Mutating a minibinder against a xylose isomerase-like TIM barrel

The target was a bacterial xylose isomerase-like TIM barrel.

Target sequence: MEEAEKFGVIVGIEPGVNHPIYSPETMKRLLDEVQSNNLQVIFDPVNLMTAENHERQNEILREAFSLWGDRIAVIHAKDFTISEGRLVPAPVGKGLMDYEFIIQQLSPHINIILDETSPEHIEDAIHFLKSCESTS

Starting binder sequence: RNFYESKPRKAHVRIFDENGKELYDGDAEVSILIMEDGLRLHVYILRSARYGAELNVKLSKDELRKLVKDGSVIVDDVFDGKTFRFYINIIN

The two are predicted to dock like this:
């Protein structure tokens, strides 16, 4: 972090259940320990989902937004379904991730960037995300 | 594993599916991404003020040389078992 601050470089950390920072609380702890404006969160909500917790997604998301919602630099958007007890990737808008809830919680200035999305699905996924704004 | 990413450059990008249907024609930012298993062209697209997409397109050494020399390249890559063609033109 000190080197990034010297050169004015923003460092984005992306929490995920299989990452060194794996939960809303551990991300909050890192932000508190480093205390640098150059440290920001890249938030991909699907990275916090498992086959076991996905039905509690709104609880997990409320915690994340409460703890560090103002430190999110960008949303990375993915989606998933559950097949045979496992998370299976799906295009945004075709899965179980509640993007209406996410967009409702999110500052309107934060960009939402599709990740791991085939070029043929990008337009429909963006149309879906825009439609989530109109329902709030 | 660990990767390197070059400074982003402004570009114009066109994307076609394997049937020749145009999926995108517009501005983008592109950078070179070095990964454990090879080179990628990181293509970052903003479709509006807030919504966009990023793609990592496999890039050969010859394709990198073409891009550096001519400021443009045509690259094919596979997503979900289908081939897509990318026309990349660096702006400036």
């Amino acid at each position: 972090m000190e080197e990034a601050e010297k050169f004015g470089v923003i460092v984005g950390i992306e929490p995920g259940v299989n990452h060194p920072i794996y939960s809303p609380e551990t991300m909050k702890r890192l932000l508190d320990e480093v205390q640098s404006n150059n440290l920001q969160v890249i938030f991909d909500p699907v990275n916090l989902m498992t086959a076991e917790n996905h039905e509690r997604q709104n609880e997990i998301l409320r915690e994340a937004f409460s703890l560090w919602g103002d430190r999110i630099a960008v949303i990375h958007a993915k989606d998933f379904t559950i097949s045979e007890g496992r998370l299976v990737p799906a295009p945004v808008g075709k899965g179980l991730m509640d993007y209406e809830f996410i967009i409702q919680q999110l500052s309107p200035h934060i960009n939402i960037i599709l990740d791991e999305t085939s070029p043929e699905h990008i337009e429909d996924a963006i149309h879906f995300l825009k439609s989530c704004e109109s329902t709030s | 594993r660990n990767f390197y990413e070059s400074k982003p450059r402004k570009a114009h990008v066109r994307i076609f599916d394997e049937n020749g249907k145009e999926l995108y024609d517009g501005d983008a930012e592109v950078s070179i991404l070095i990964m454990e298993d090879g080179l990628r062209l990181h293509v970052y697209i903003l479709r509006s003020a807030r919504y966009g997409a990023e793609l990592n397109v496999k890039l050969s050494k010859d394709e990198l040389r073409k891009l550096v020399k001519d400021g443009s390249v045509i690259v094919d890559d596979v997503f979900d078992g289908k081939t897509f063609r990318f026309y990349i033109n660096i702006i400036n």

None of these binders was made or assayed, so every structure and binding effect described is a computed prediction.

Round 1 introduced p.Tyr51Trp, p.Ala53Gly, p.Phe79Val and p.Lys82Leu into the starting binder. On strand 5, Tyr51 lay against target Ile112, Ile126, Leu129 and Lys130 and hydrogen-bonded to Glu133, while Ala53 touched target Leu114 and Ile122. Binder Phe79 covered target Ser118 and Pro119, and binder Lys82 formed a salt bridge with target Glu120. Predicted affinity was far lower. No reliable binding mode emerged, so the loss could not be traced to one mutation.

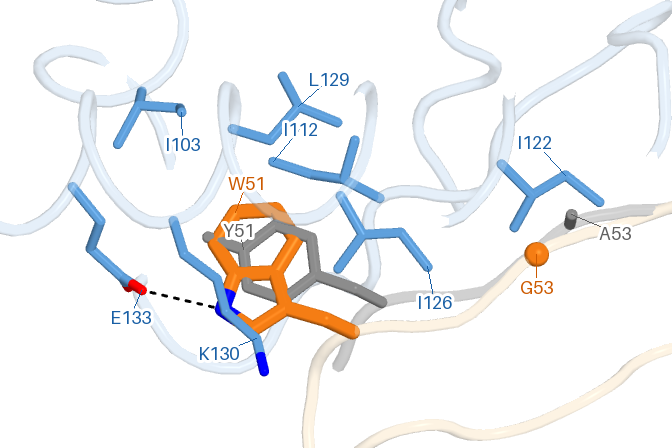
Binder p.Tyr51Trp and p.Ala53Gly, with old side chains gray and new ones orange, beside target Ile112, Ile122, Ile126 and Glu133 in blue. These views use one predicted model apiece and draw its polar contacts as dashes; the discussion ignores those that don't recur across predictions.

Round 2 paired p.Leu23Asp with p.Leu46Ile. Binder Leu23, on strand 3, rested on target Pro119, and Leu46, on strand 4, grazed target Asn111 and Ile113. The modelled interaction got weaker. Ile46 made no lasting contact, and Asp23 lay against target Pro119 and Glu120. A carboxylate probably suited neither the nonpolar proline ring nor its acidic neighbour.

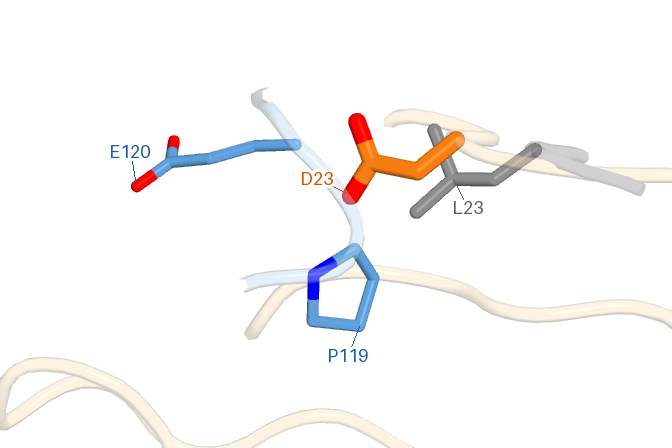
Binder p.Leu23Asp with target Pro119 and Glu120.

Round 3 tried p.Arg50Tyr and p.Phe84Met. From a binder loop, Arg50 hydrogen-bonded to the backbone of target Ser107, Pro108 and Ile110 and formed a salt bridge with Glu133. Phe84, on strand 7, lay over target Pro119 and Glu120. The modelled interface deteriorated sharply. Tyr50 kept a backbone bond to target Ile112 and leaned on His109 but lost arginine's other links, while Met84 reached only Pro119. Either loss could have mattered.

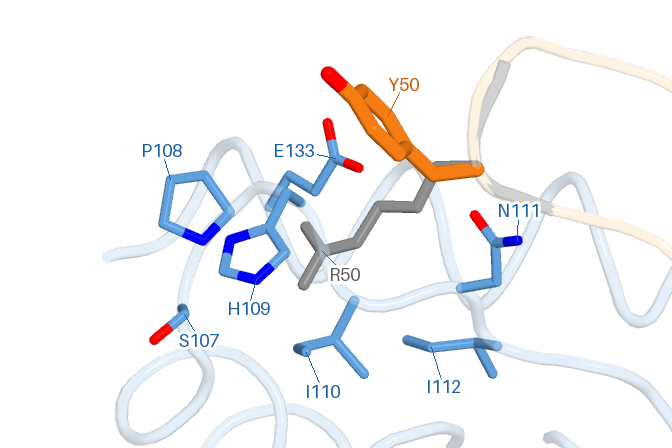
Binder p.Arg50Tyr with target Ser107, Pro108, His109, Ile110 and Glu133.

In round 4, p.Leu41Ala and p.Tyr44Lys altered strand 4. Leu41 had no persistent target contact, whereas Tyr44 packed against target Ile113. The variant scored below the running best, still the starting binder. Neither new residue engaged the target. Lysine was probably a poor replacement for a ring against isoleucine, though shortening Leu41 might also have disturbed the binder's fold.

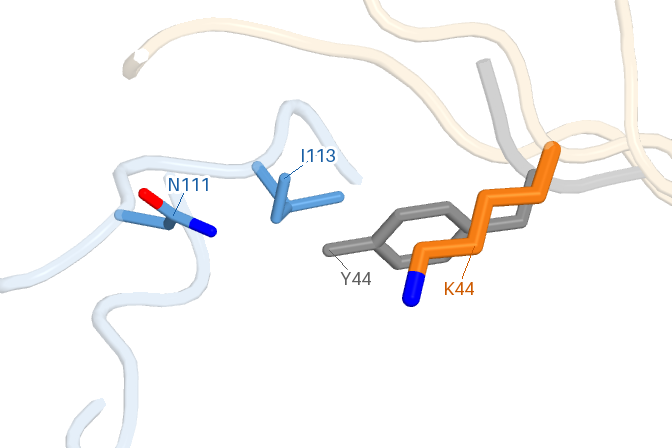
Binder p.Tyr44Lys with target Asn111 and Ile113.

Round 5 combined p.Leu23Phe, at the contact with target Pro119, and p.Arg50Glu, at the salt bridge to target Glu133. Predicted affinity was much lower. Phe23 touched target Pro119 and Glu120, but Glu50 lost the side-chain hydrogen bonds and brought a negative charge close to Glu133. Turning attraction into repulsion was a likely cause.

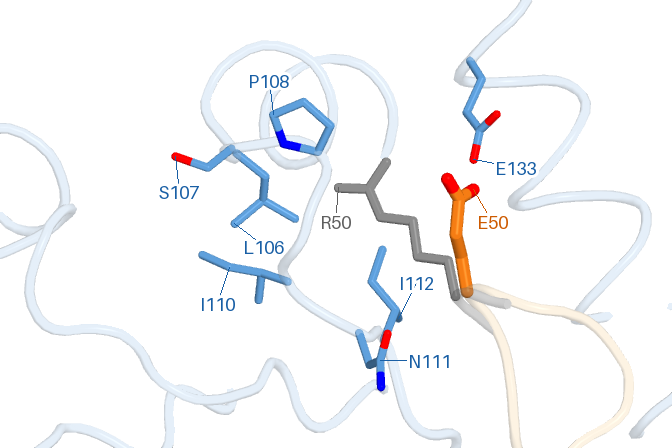
Binder p.Arg50Glu with target Ser107, Pro108, Ile110 and Glu133.

Round 6 made p.Ser48Lys and p.Phe84Leu. Ser48, on strand 4, only brushed target Lys130, while Phe84 spanned target Pro119 and Glu120. The modelled interaction became far weaker. Lys48 found no partner, Leu84 touched only Pro119, and binder Leu55 lost its packing with target Ile122. A broad ring may have supported this part of the interface better than leucine.

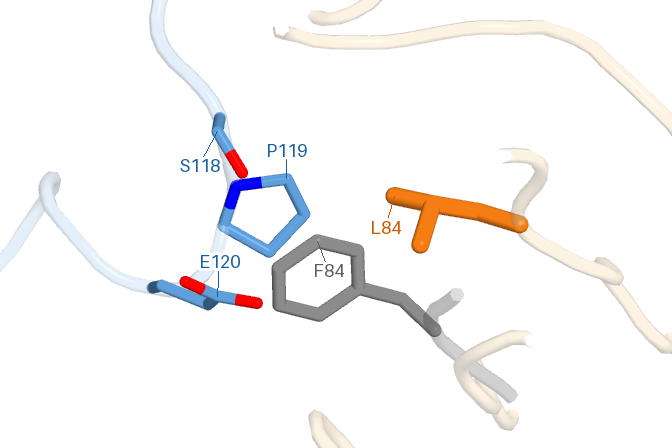
Binder p.Phe84Leu with target Ser118, Pro119 and Glu120.

Round 7 brought p.Ile15Asn, p.Leu23Lys, p.Glu54Leu and p.Phe79Tyr. Binder Leu23, Phe79 and, marginally, Ile15 met target Pro119. Glu54, on strand 5, touched target Ile113 and sat near the like-charged Asp115. The design scored far below the running best. Its placement was too uncertain to read contacts from, but making the proline's surroundings more polar was a plausible cost.

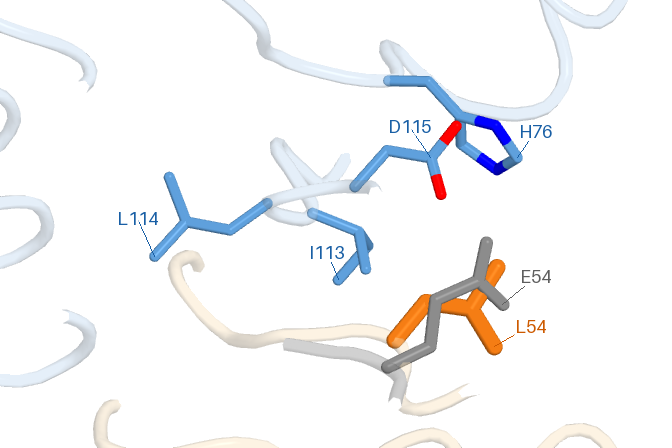
Binder p.Glu54Leu with target His76, Ile113, Leu114 and Asp115.

Round 8 changed strand 5 with p.Ala53Gly and p.Leu55Tyr. Ala53 had contacted target Leu114 and Ile122, and Leu55 target Pro119 and Ile122. The pair was expected to hurt. Tyr55 kept Pro119 and hydrogen-bonded to the backbone of target Thr117, but it left Ile122, which Gly53 hardly reached. Binder Arg50 also lost its salt bridge. The new contacts apparently did not repay these losses.

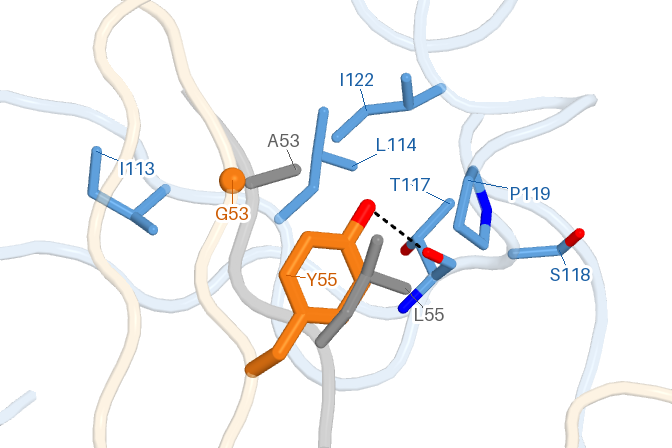
Binder p.Leu55Tyr and p.Ala53Gly with target Leu114, Thr117, Pro119 and Ile122.

Round 9 joined p.Arg47Tyr to p.Glu54Met. Arg47, on strand 4, leaned on target Ile126. Glu54 touched target Ile113 and shared backbone hydrogen bonding with Leu114, with its charge near Asp115. Predicted affinity was higher, and both mutations entered the running best. Tyr47 covered target Ile122 as well as Ile126. Met54 kept the backbone pairing and packed against target His76, Ile113 and Asp115, while binder Ile15 settled onto target Pro119. Wider nonpolar coverage and relief of charge repulsion were both likely contributors, though their shares could not be separated.

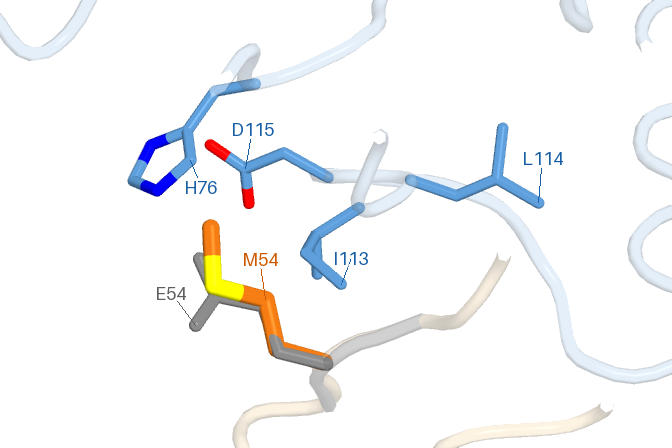
Binder p.Glu54Met with target His76, Ile113, Leu114 and Asp115.

Round 10 applied p.Arg50Ile, p.Met54Leu, p.Leu55Phe and p.Phe84Leu to this new running best. These replaced the binder's polar links around target Pro108 and Glu133, its methionine contact with His76, Ile113 and Asp115, and its leucine and phenylalanine contacts with Pro119. Predicted affinity was far lower. The complex could not be modelled confidently, leaving the cause unresolved.

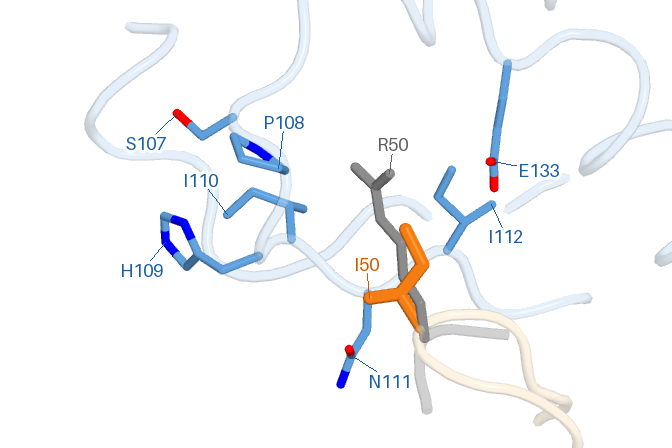
Binder p.Arg50Ile with target Ser107, Pro108, Ile110 and Glu133.

Round 11 tested p.Ile15Leu on strand 2 and p.Phe86Arg on strand 7. Ile15 rested against target Pro119, which Phe86 only skimmed. The modelled interface deteriorated greatly. The new residues made much the same contacts, but binder Leu55 lost Pro119 and binder Phe79 gained target Glu116 and Thr117. Arginine may have unsettled the binder's nonpolar cluster, although the contacts did not account for so large a drop.

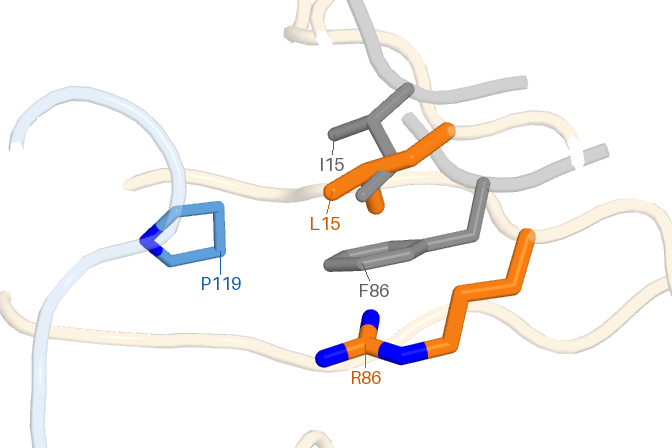
Binder p.Ile15Leu and p.Phe86Arg with target Pro119.

Round 12 altered the binder loop with p.Ala49Tyr and p.Arg50Ala. Ala49 had lightly touched target Asn111, and Arg50 had linked the target's Ser107 to Ile110 stretch with Glu133. Predicted affinity was about the same, and the running best was retained. Ala50 kept only its backbone bond to target Ile112, but Tyr49 hydrogen-bonded to target His109, and binder Ser48 to target Lys130. These bonds may have compensated, and arginine was evidently dispensable in this setting.

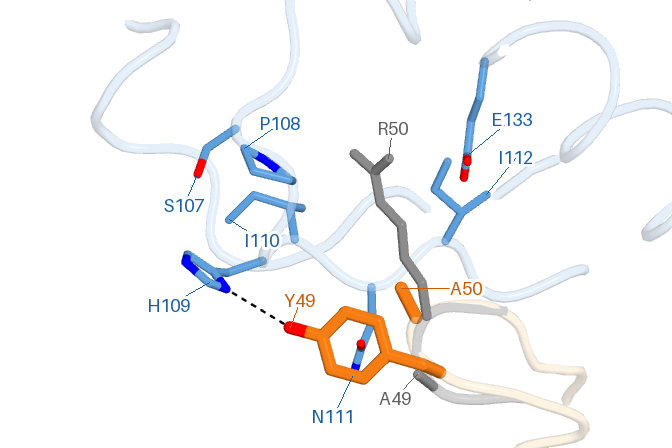
Binder p.Arg50Ala and p.Ala49Tyr with target Pro108, His109, Asn111 and Glu133.

Round 13 comprised p.Tyr47Arg, p.Ser48Pro, p.Met54Glu and p.Glu63Asp. Tyr47 covered target Ile122 and Ile126, Ser48 grazed Lys130, and Met54 met His76, Ile113 and Asp115. Glu63, in the binder's helix, had no regular target contact. The modelled interaction got weaker. Arg47 scarcely reached Ile126, Glu54 again sat near Asp115, and Pro48 and Asp63 made no stable contact. This fitted the reading of round 9, although the extra mutations may have contributed.

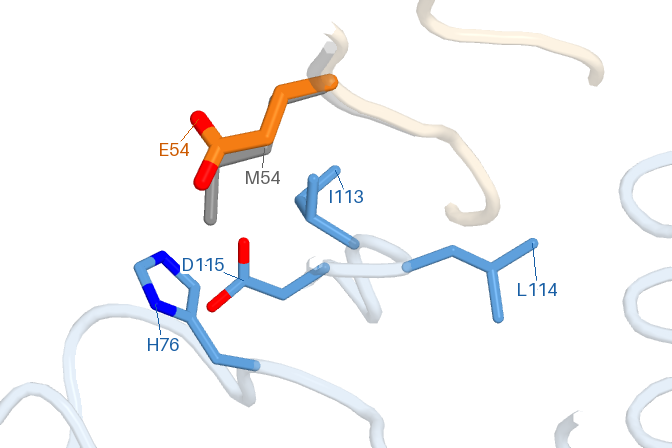
Binder p.Met54Glu with target His76, Ile113, Leu114 and Asp115.

Round 14 used p.Arg50Leu and p.Lys82Tyr, replacing the binder's salt-bridge partners for target Glu133 and Glu120, respectively. The result scored well below the running best, a large drop. Leu50 lay against target His109, and Tyr82, on strand 7, made no sustained contact. Losing charge pairing at both sites without a polar substitute was the probable reason.

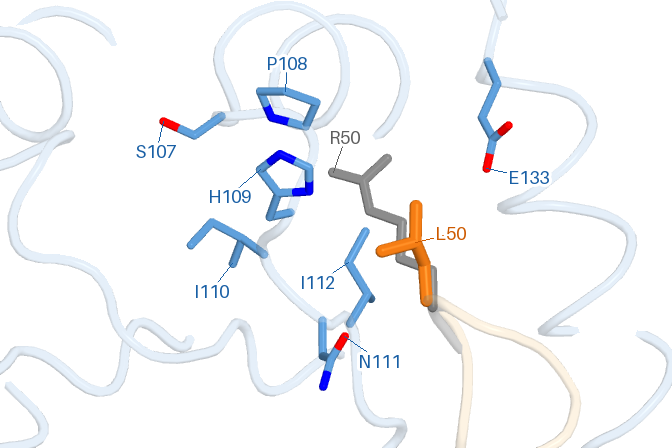
Binder p.Arg50Leu with target Pro108, His109, Ile112 and Glu133.

In round 15, p.Tyr44Trp changed the ring against target Ile113, and p.Arg50Asn changed the side chain bonded to the target loop and Glu133. Predicted affinity was lower. Trp44 lost its contact, perhaps because the larger ring fitted poorly. Asn50 hydrogen-bonded to the backbone of target Pro108 and touched His109 but offered no salt bridge. A new bond from binder Ser48 to target Lys130 apparently fell short of compensating.

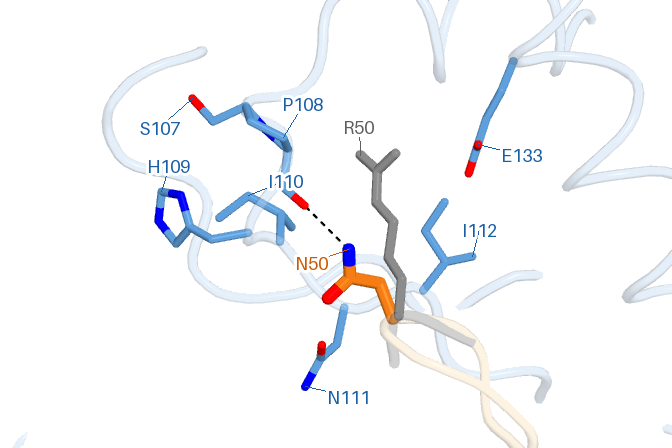
Binder p.Arg50Asn with target Pro108, His109, Ile112 and Glu133.

Round 16 grouped p.Arg50Trp, p.Gly52Thr, p.Phe79Tyr and p.Asp80Ser. Near Arg50 and its polar network, binder Gly52 paired with the backbone of target Ile112 and Leu114, as neighbouring strands do in a sheet. Phe79, on strand 6, covered target Ser118 and Pro119, and Asp80 brushed Ser118 and His121. The set was expected to hurt badly. Thr52 and Tyr79 preserved their contacts, but Ser80 had none and Trp50 traded the side-chain bonds for packing on target His109. Binder Ile15 and Tyr44 also lost their packing, suggesting a wider disturbance.

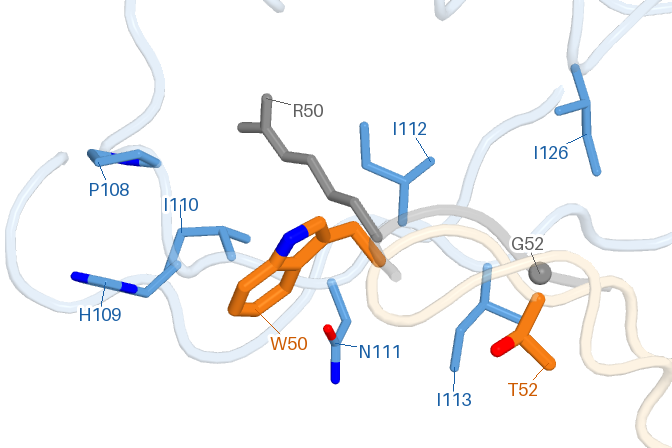
Binder p.Arg50Trp and p.Gly52Thr with target His109, Ile112 and Ile113.

Round 17 carried p.Arg50Thr, p.Tyr51Leu, p.Ala53Leu and p.Asp80Glu. Arg50 and Tyr51 both bonded to target Glu133, Tyr51 and Ala53 faced the target's nonpolar surface around Ile112 and Leu114, and Asp80 lay loosely by target Ser118 and His121. The modelled interaction was drastically weaker. No dependable complex was obtained, so the loss of both Glu133 partners remained only a possible explanation.

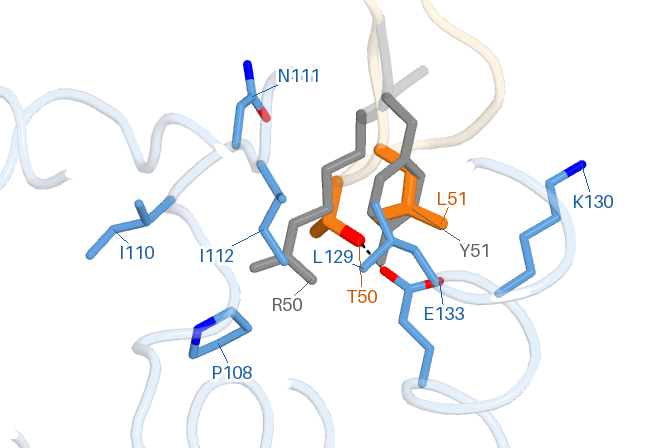
Binder p.Tyr51Leu and p.Arg50Thr with target Ile112, Leu129, Lys130 and Glu133.

Round 18 enlarged strand 5 residues with p.Gly52Lys and p.Ala53Ile. Gly52 had supplied backbone pairing to target Ile112 and Leu114, and Ala53 had touched Leu114 and Ile122. The design scored roughly level with the running best and was not carried forward. Lys52 kept the pairing and lay along target Ile113, while Ile53 additionally reached target Ile126. There was apparently room for both, but the added contact brought no net predicted benefit.

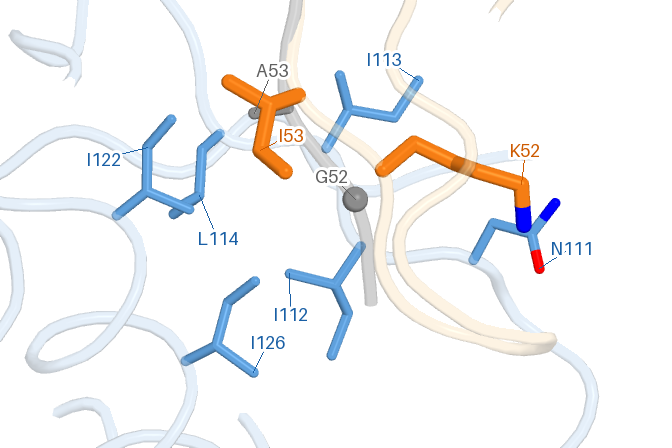
Binder p.Gly52Lys and p.Ala53Ile with target Ile113, Leu114, Ile122 and Ile126.

Round 19 introduced p.Tyr44Phe, p.Leu46Gln, p.Ala49Pro and p.Asn56Asp. Tyr44 packed against target Ile113, Leu46 and Ala49 grazed target Asn111, and Asn56 had no consistent target contact. The modelled interface improved, and all four mutations were kept. Phe44 retained Ile113, and Gln46 hydrogen-bonded to Asn111, amide meeting amide. Pro49 still only grazed Asn111, and Asp56 remained without a partner. The new bond was a plausible source of the gain, and proline may have stiffened the loop, but no mutation was isolated.

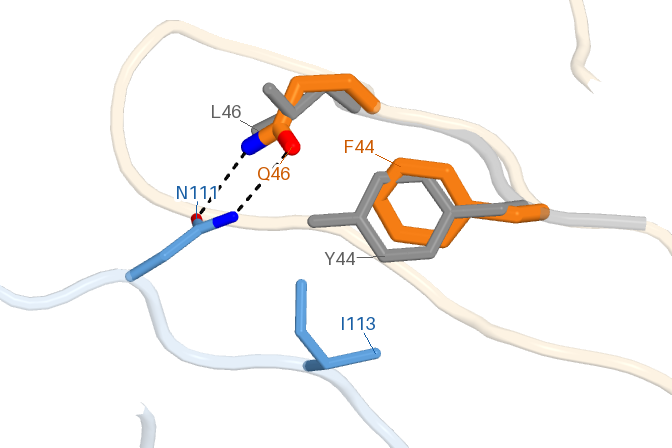
Binder p.Tyr44Phe and p.Leu46Gln with target Asn111 and Ile113.

This was the best design overall. It carried the mutations of rounds 9 and 19, scored above the starting binder and had a confidently predicted interface.

Final binder sequence: RNFYESKPRKAHVRIFDENGKELYDGDAEVSILIMEDGLRLHVFIQYSPRYGAMLDVKLSKDELRKLVKDGSVIVDDVFDGKTFRFYINIIN

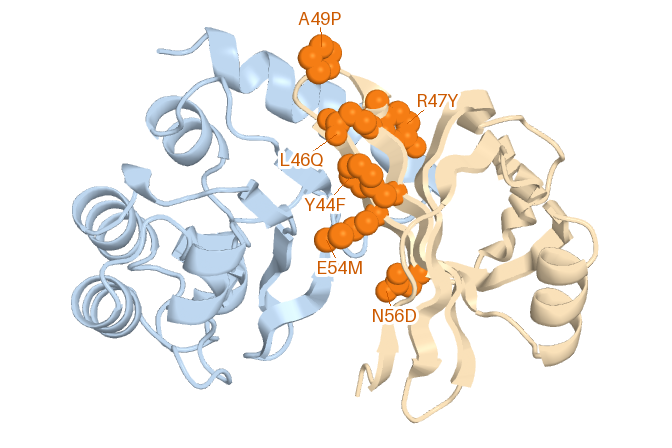
The final complex, with the target pale blue, the binder pale orange and side chains that differ from the start as orange spheres.

The predictions favored a binder whose residues 50 to 54 paired with the backbone of target Ile112 and Leu114, flanked by nonpolar packing. Binder Tyr47, Tyr51, Ala53 and Leu55 covered the target surface formed by Ile112, Leu114, Ile122, Ile126 and Leu129, while phenylalanine or tyrosine at 44 and uncharged Met54 met target Ile113. Target Pro119 was best surrounded by binder Ile15, Leu23, Leu55, Phe79 and Phe84. At the edges, the favored polar partners were binder Arg50 and Tyr51 for target Glu133, Lys82 for Glu120, and Gln46 for Asn111. Positions 52 and 53 accepted lysine and isoleucine together, and Ala50 was tolerated alongside Tyr49.

The predictions disfavored acidic side chains near target Asp115, Glu120 or Glu133, charged residues in the cluster around Pro119, glycine at binder position 53, and replacement of binder Tyr51, Lys82 or Phe84. Because mutations always came in groups, these preferences were inferred from combinations.